Biochemist: What surface does this nanobody cover? Its target is a DUF493 domain-containing protein from Cytophagales.

Target: MSDNFEAFKKKLDDQHDWPTDYLFKFIVPKSRETEVCDFLPKQKIKIKESKKGNYVSVSAMIEMNSSEEVMGIYEKAHKIEGLIAL

Starting nanobody: QVQLVESGGGLVQAGDSLRLSCAASGRTVDLESMGWFRQAPGKERERVASIESLFDRKDYADSVKGRFTISRDNAKRTLYLQMNTLKPEDTAVYYCAALTADLREYWGQGTQVTVSS

Predicted starting complex, target first:
Amino acid sequence: MSDNFEAFKKKLDDQHDWPTDYLFKFIVPKSRETEVCDFLPKQKIKIKESKKGNYVSVSAMIEMNSSEEVMGIYEKAHKIEGLIAL
Amino acid sequence: QVQLVESGGGLVQAGDSLRLSCAASGRTVDLESMGWFRQAPGKERERVASIESLFDRKDYADSVKGRFTISRDNAKRTLYLQMNTLKPEDTAVYYCAALTADLREYWGQGTQVTVSS
């Protein structure tokens, strides 16, 4: 986990000039999408349900000031059981 | 389309180990997550373990943490579940599942795991 995190953080810094808009996209089990609102601004969230209703896609485009800020969002996201970061 | 086929189930004694395999075929490049689910008679299907593509993050149900390990071999397009220290409560049909970014779900037909005391 941590090695992949640090490598990803370095890629973010190589690919972005901060601040910039960053697209977060998560898939969560149904009923867990409200937990994502705890760390993403609700007014910027777009939600899509799966055809069978088992999963929900949650996305938001947010201005980020640094790679550290982006990784902080992923750390919060990973506390949600069953969440998939895209 | 993606096809998933599980193997490796069987009858074992409490305390034993088993390794499940899930062979994926078809258009597997679009899969963002793979995982194992299980369903015991009379119970709802529950998530056991999963892997996501972005960080290769592994996530486990509390009931199996420390006993089960999920892994994959991308070259073989195969997902594994190593199940150690099996308990009678682990008895279930185990399903391999996969999910795409556009929320398309694929499921195997399942493999029976039976743990006797």

Structural biologist: It covers parts of the target's helices around F8 and H78, the tail from I80 to L86, and the strands and loop around I27 and K48 to S57. Numbering is sequential, not an antibody scheme. All structures and changes in binding here are computed, with none measured at the bench. Each candidate is built on the best design so far, the reference.

Biochemist: Take L54->Y, F55->W and R57->T in CDR2. The binder's L54 and F55 lie against target F8 and Y74, and R57 hydrogen-bonds to the backbone of target H78 and L83.

Structural biologist: The calculation strongly disfavors this candidate and finds no reliable pose. Two larger rings may crowd the aromatic patch.

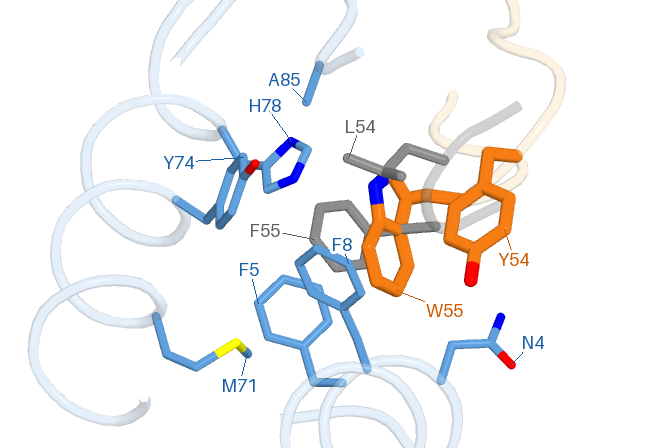
F55->W and L54->Y near target F5, F8 and Y74, with old side chains gray, new ones orange and target residues blue. In every panel, a dashed line is a polar contact in that particular model; the text counts only contacts that most of the models share.

Biochemist: What about L54->Y with S33->D, R57->K and E105->N? Binder S33 touches target I84, and E105 hydrogen-bonds to target N54.

Structural biologist: Expect a much weaker binder, again without a credible pose. An aspartate could sit badly against isoleucine, but no edit is isolated.

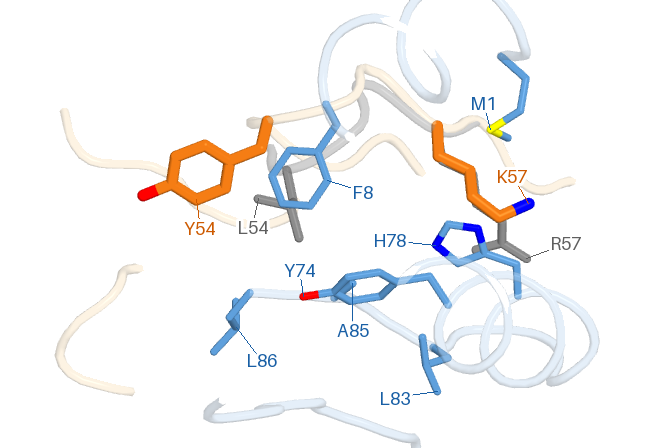
L54->Y and R57->K overlaid on the reference pose near target F8, Y74 and H78.

Biochemist: And K58->A, D59->K and L99->I? K58 has no steady partner, D59 bonds to the target's G82 backbone, and L99 in CDR3 rests on target I27 and Y55.

Structural biologist: It is a poorer predicted binder with uncertain placement. Reversing the charge at 59 might forfeit that hydrogen bond.

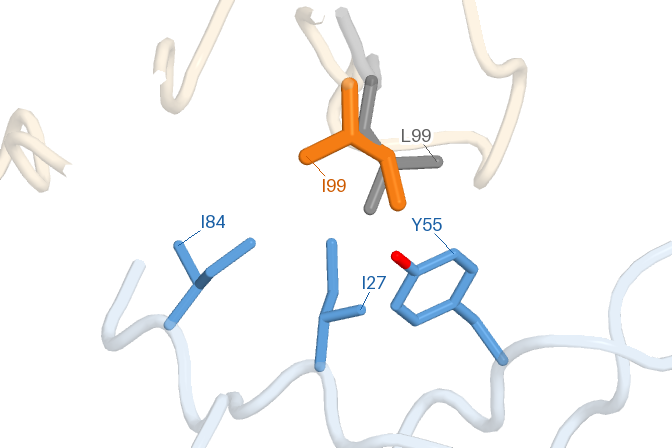
L99->I beside target I27, Y55 and I84.

Biochemist: Next come E32->D, F55->Y, R57->D and L99->D. Binder E32, in CDR1, touches target L86.

Structural biologist: These are predicted to be highly deleterious, and no pose is trustworthy. Aspartate would plausibly suit neither the backbone carbonyls near 57 nor the nonpolar patch under 99.

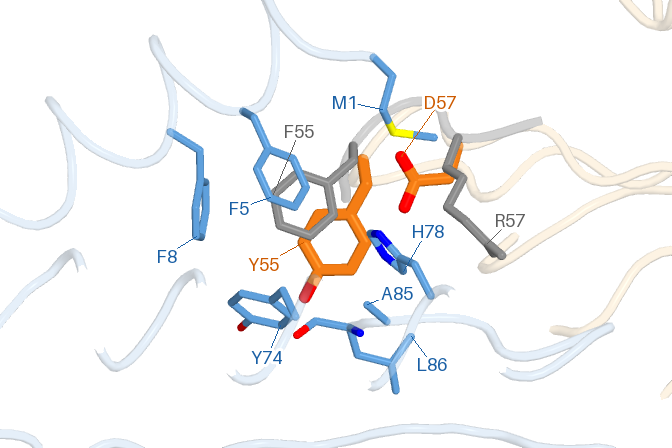
F55->Y and R57->D overlaid on the reference pose near target F8, Y74 and H78.

Biochemist: Suppose we make D59->E and L99->K, at the contacts with target G82 and I27?

Structural biologist: That is heavily disfavored, with no dependable pose. I suspect the cost of burying a charge at 99.

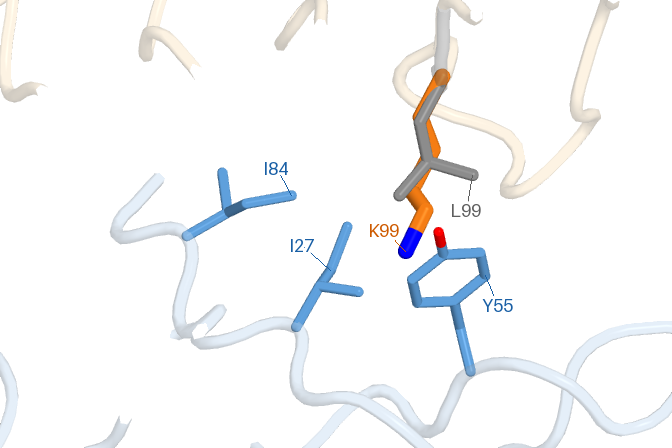
L99->K overlaid on the reference pose near target I27, Y55 and I84.

Biochemist: How do D56->P and L103->F fare? D56 grazes target N4, while L103 nestles among target I27, K48 to S50, and S57.

Structural biologist: The pair is predicted to be deleterious, leaving the pose unresolved. Proline could strain CDR2, or the ring could fit poorly.

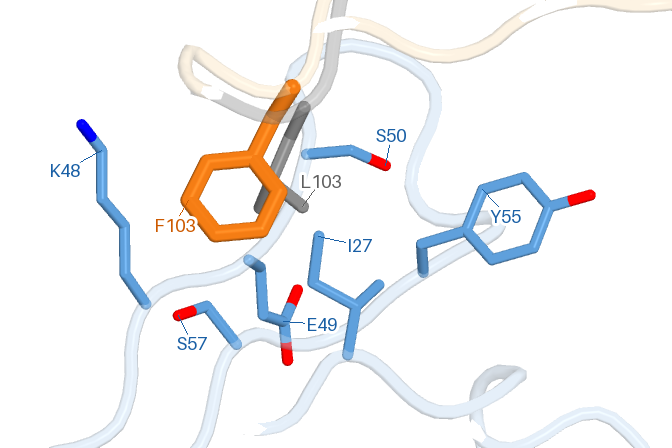
L103->F overlaid on the reference pose near target I27, K48 and S57.

Biochemist: Consider E52->D, L54->P, D56->T and E105->D. Binder E52 hydrogen-bonds to target H78 and the A85 backbone.

Structural biologist: This is a far poorer predicted binder that cannot be placed confidently. The shorter acids may not reach their partners, and proline may distort the loop.

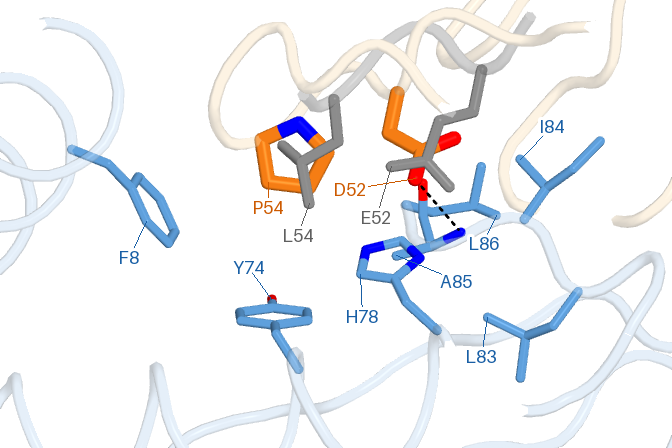
E52->D and L54->P near target H78, I84 and A85.

Biochemist: What about E32->K and R57->K, at the contacts with target L86 and H78?

Structural biologist: The calculation strongly favors it, so it becomes the reference. K32 still touches target L86, which binder A101 now joins, and K57 bonds to the target's I80 backbone, though a few CDR2 contacts lapse. L86 ends the modelled chain, so trading a nearby acid for lysine may suit its carboxylate. Neither edit can claim the credit alone.

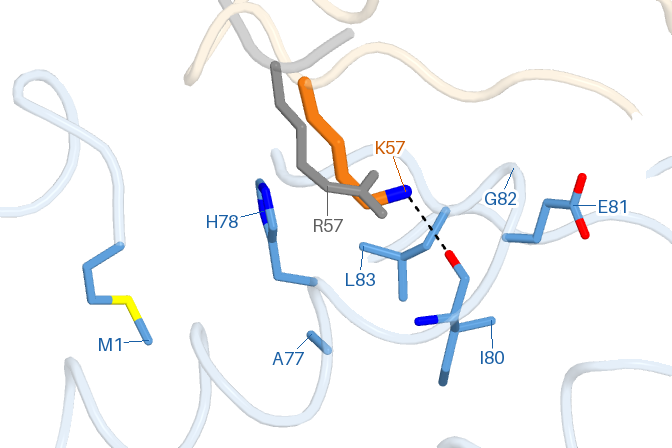
R57->K near target H78, I80 and L83.

Biochemist: Now F55->Y, D56->Y, D59->N and A101->W. The old residues meet target F8, N4, G82 and L86, respectively.

Structural biologist: It is expected to be a much weaker binder, with no convincing pose. The added bulk may not fit.

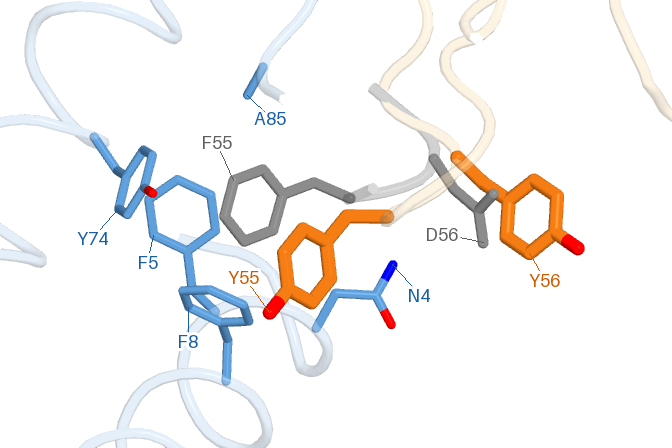
F55->Y and D56->Y overlaid on the reference pose near target N4, F5 and F8.

Biochemist: And L31->F, S33->G, L54->K and D56->G? Binder L31 has no steady contact, S33 touches target I84, L54 meets target F8, A85 and L86, and D56 skims target N4.

Structural biologist: This better predicted binder is the new reference. K54 keeps the leucine's partners, adds target Y74 and hydrogen-bonds to the L86 backbone. Lysine probably suits this spot because its hydrocarbon stem can pack while its amine bonds. F31 and the glycines hardly touch the target, so contacts don't explain their share.

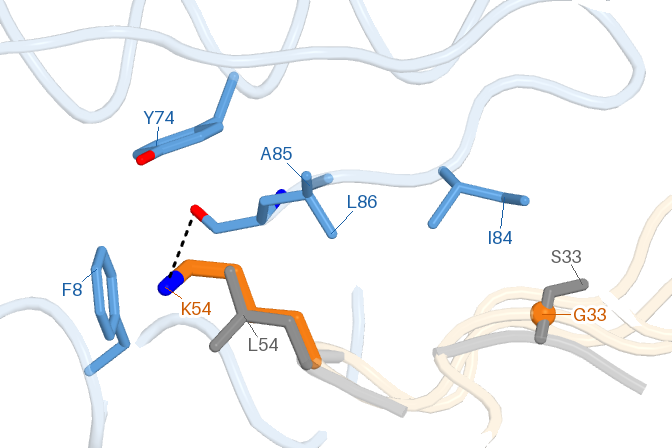
L54->K and S33->G near target F8, I84 and L86.

Biochemist: What happens with G33->A and L99->Y? G33 brushes target I84, and L99 now touches target I27, Y55 and I84.

Structural biologist: They are predicted to be strongly deleterious. The pose shifts, Y99 keeps only target I27, and binder K32 and K57 lose their contacts with target L86 and I80. The ring is probably too large.

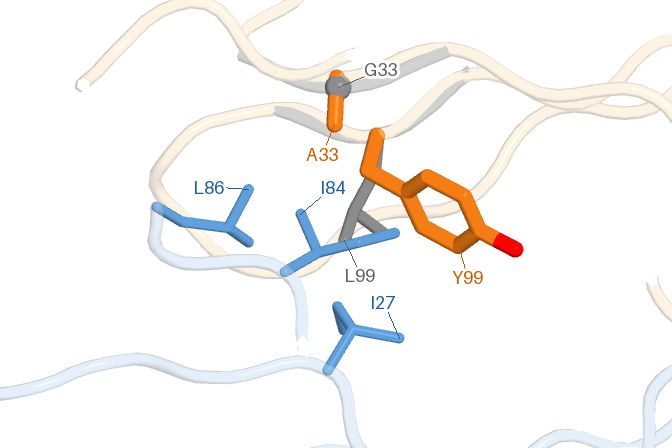
L99->Y and G33->A near target I27, I84 and L86, with the old binder overlaid on the new pose.

Biochemist: Then E52->W, G56->Y and E105->V? Binder E52 rests on target I84, G56 skims target N4, and E105 bonds to target S50 and N54.

Structural biologist: The candidate is sharply disfavored and lacks a reliable pose. Valine cannot make those side-chain bonds, and the rings may crowd CDR2.

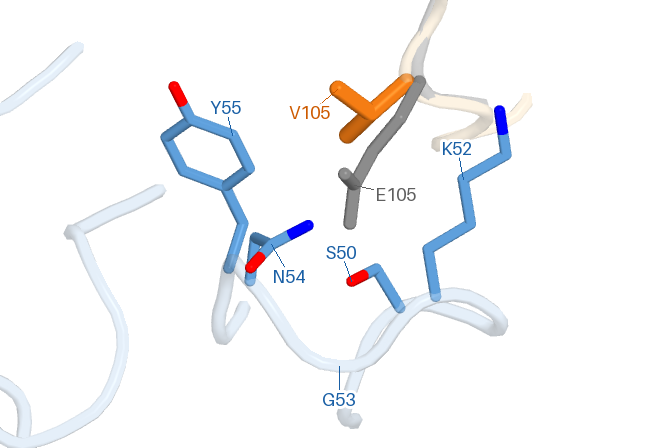
E105->V overlaid on the reference pose near target S50, K52 and N54.

Biochemist: How about K54->E and T100->Y? K54 bonds to the target's L86 backbone, and T100 grazes target I27.

Structural biologist: Expect a far weaker binder. E54 retains only target A85, while Y100 remains peripheral. Repulsion from the terminal carboxylate is a plausible cause.

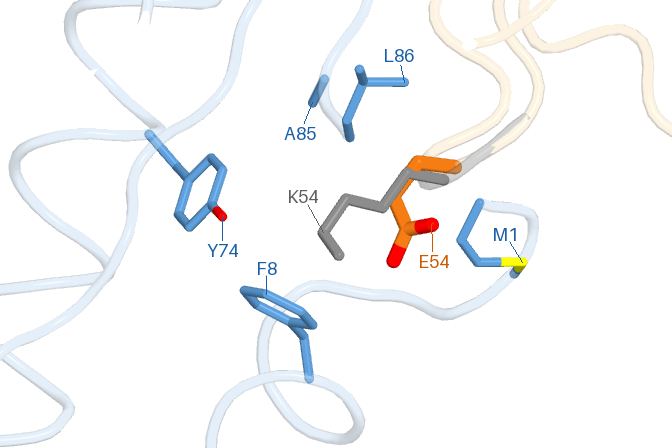
K54->E near target F8, Y74, A85 and L86.

Biochemist: Take G56->L, A101->F, L103->P and E105->D, whose old residues meet target N4, L86, I27 and N54, respectively.

Structural biologist: It is a much poorer predicted binder. F101 moves to target K25 and S57, P103 merely brushes target K48, and D105 bonds only to target S50. Proline and aspartate seem too short to maintain CDR3's grip.

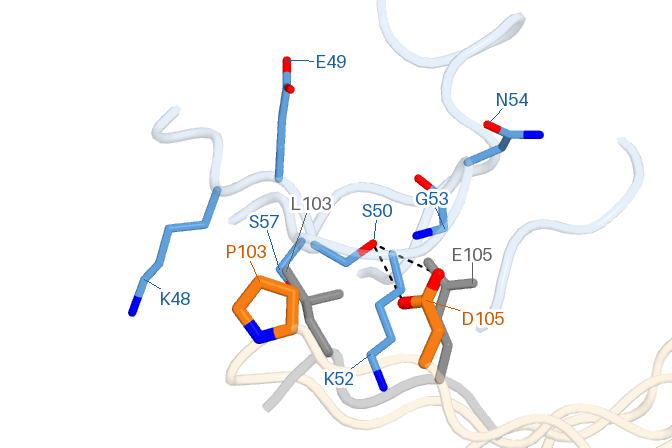
E105->D and L103->P near target K48, S50 and N54.

Biochemist: What of S50->N, L99->I and R104->Y? Binder S50 skims target G82, L99 lies on target I27, Y55 and I84, and R104 has no steady partner.

Structural biologist: These are predicted to be beneficial and carry forward into the reference. N50 stays marginal and I99 keeps only target Y55, but Y104 lies against target K51. Binder L103 gains a backbone-to-backbone bond with that lysine, and E105 bonds to the backbone of target K52 and G53. CDR3 may settle better along this loop, helped by exchanging a positive charge for a ring beside lysines.

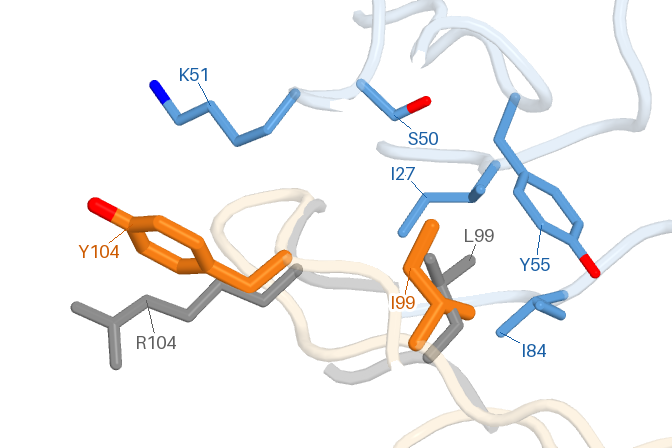
L99->I and R104->Y near target I27, K51 and Y55.

Biochemist: And K57->R, D59->E, L103->M and Y104->M? The first two bond to the backbone of target I80 and G82, and the others engage target K51.

Structural biologist: The calculation disfavors them. R57 bonds to target H78 instead, and E59 keeps its partners. M103 touches more residues, yet both methionines lose target K51, which may matter more than broader packing.

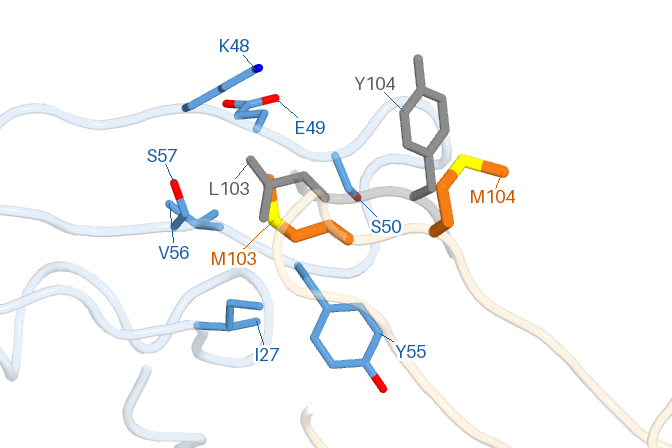
L103->M and Y104->M near target I27, K48 and S50.

Biochemist: What about G33->F, N50->R, K54->Q and L103->H? G33 and N50 skim target I84 and G82, while K54 and L103 bond to target L86 and K51.

Structural biologist: This is expected to be a much weaker binder, with no credible pose. Added bulk and the lost charge at 54 could both contribute.

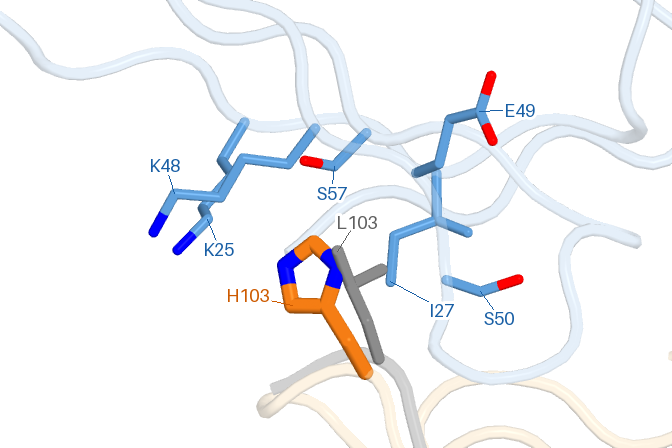
L103->H overlaid on the reference pose near target I27, K48 and S57.

Biochemist: Which design comes out best?

Structural biologist: The one carrying L31->F, E32->K, S33->G, S50->N, L54->K, D56->G, R57->K, L99->I and R104->Y. It is a far better predicted binder than the start, with a confidently modelled interface.

Final nanobody: QVQLVESGGGLVQAGDSLRLSCAASGRTVDFKGMGWFRQAPGKERERVANIESKFGKKDYADSVKGRFTISRDNAKRTLYLQMNTLKPEDTAVYYCAAITADLYEYWGQGTQVTVSS

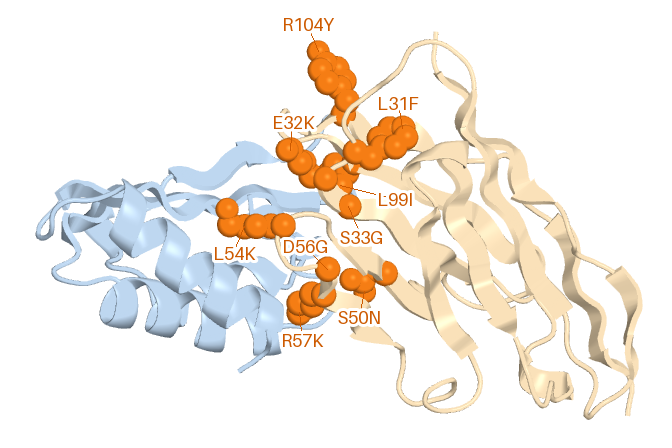
The whole final complex, with the target pale blue, the binder pale orange and side chains that differ from the start as orange spheres.

Biochemist: So what does this target want?

Structural biologist: The predictions favor binder lysines at 32 and 54 beside target L86, and at 57 by target H78 and I80. They favor keeping F55 against target F5, F8 and Y74, D59 at the target's G82 backbone, and framework R47 and K65 in salt bridges with target E81.

In CDR3 they favor an aliphatic residue at 99 on target Y55, leucine at 103 by target I27, tyrosine at 104 on target K51, and glutamate at 105 bonding along target S50 to N54.

They disfavor candidates with an acid at binder position 54, a charge or ring at 99, larger rings at 55, bulk at 33, 56 or 101, or prolines in these loops. Since edits always came in groups, each single-position preference is an inference.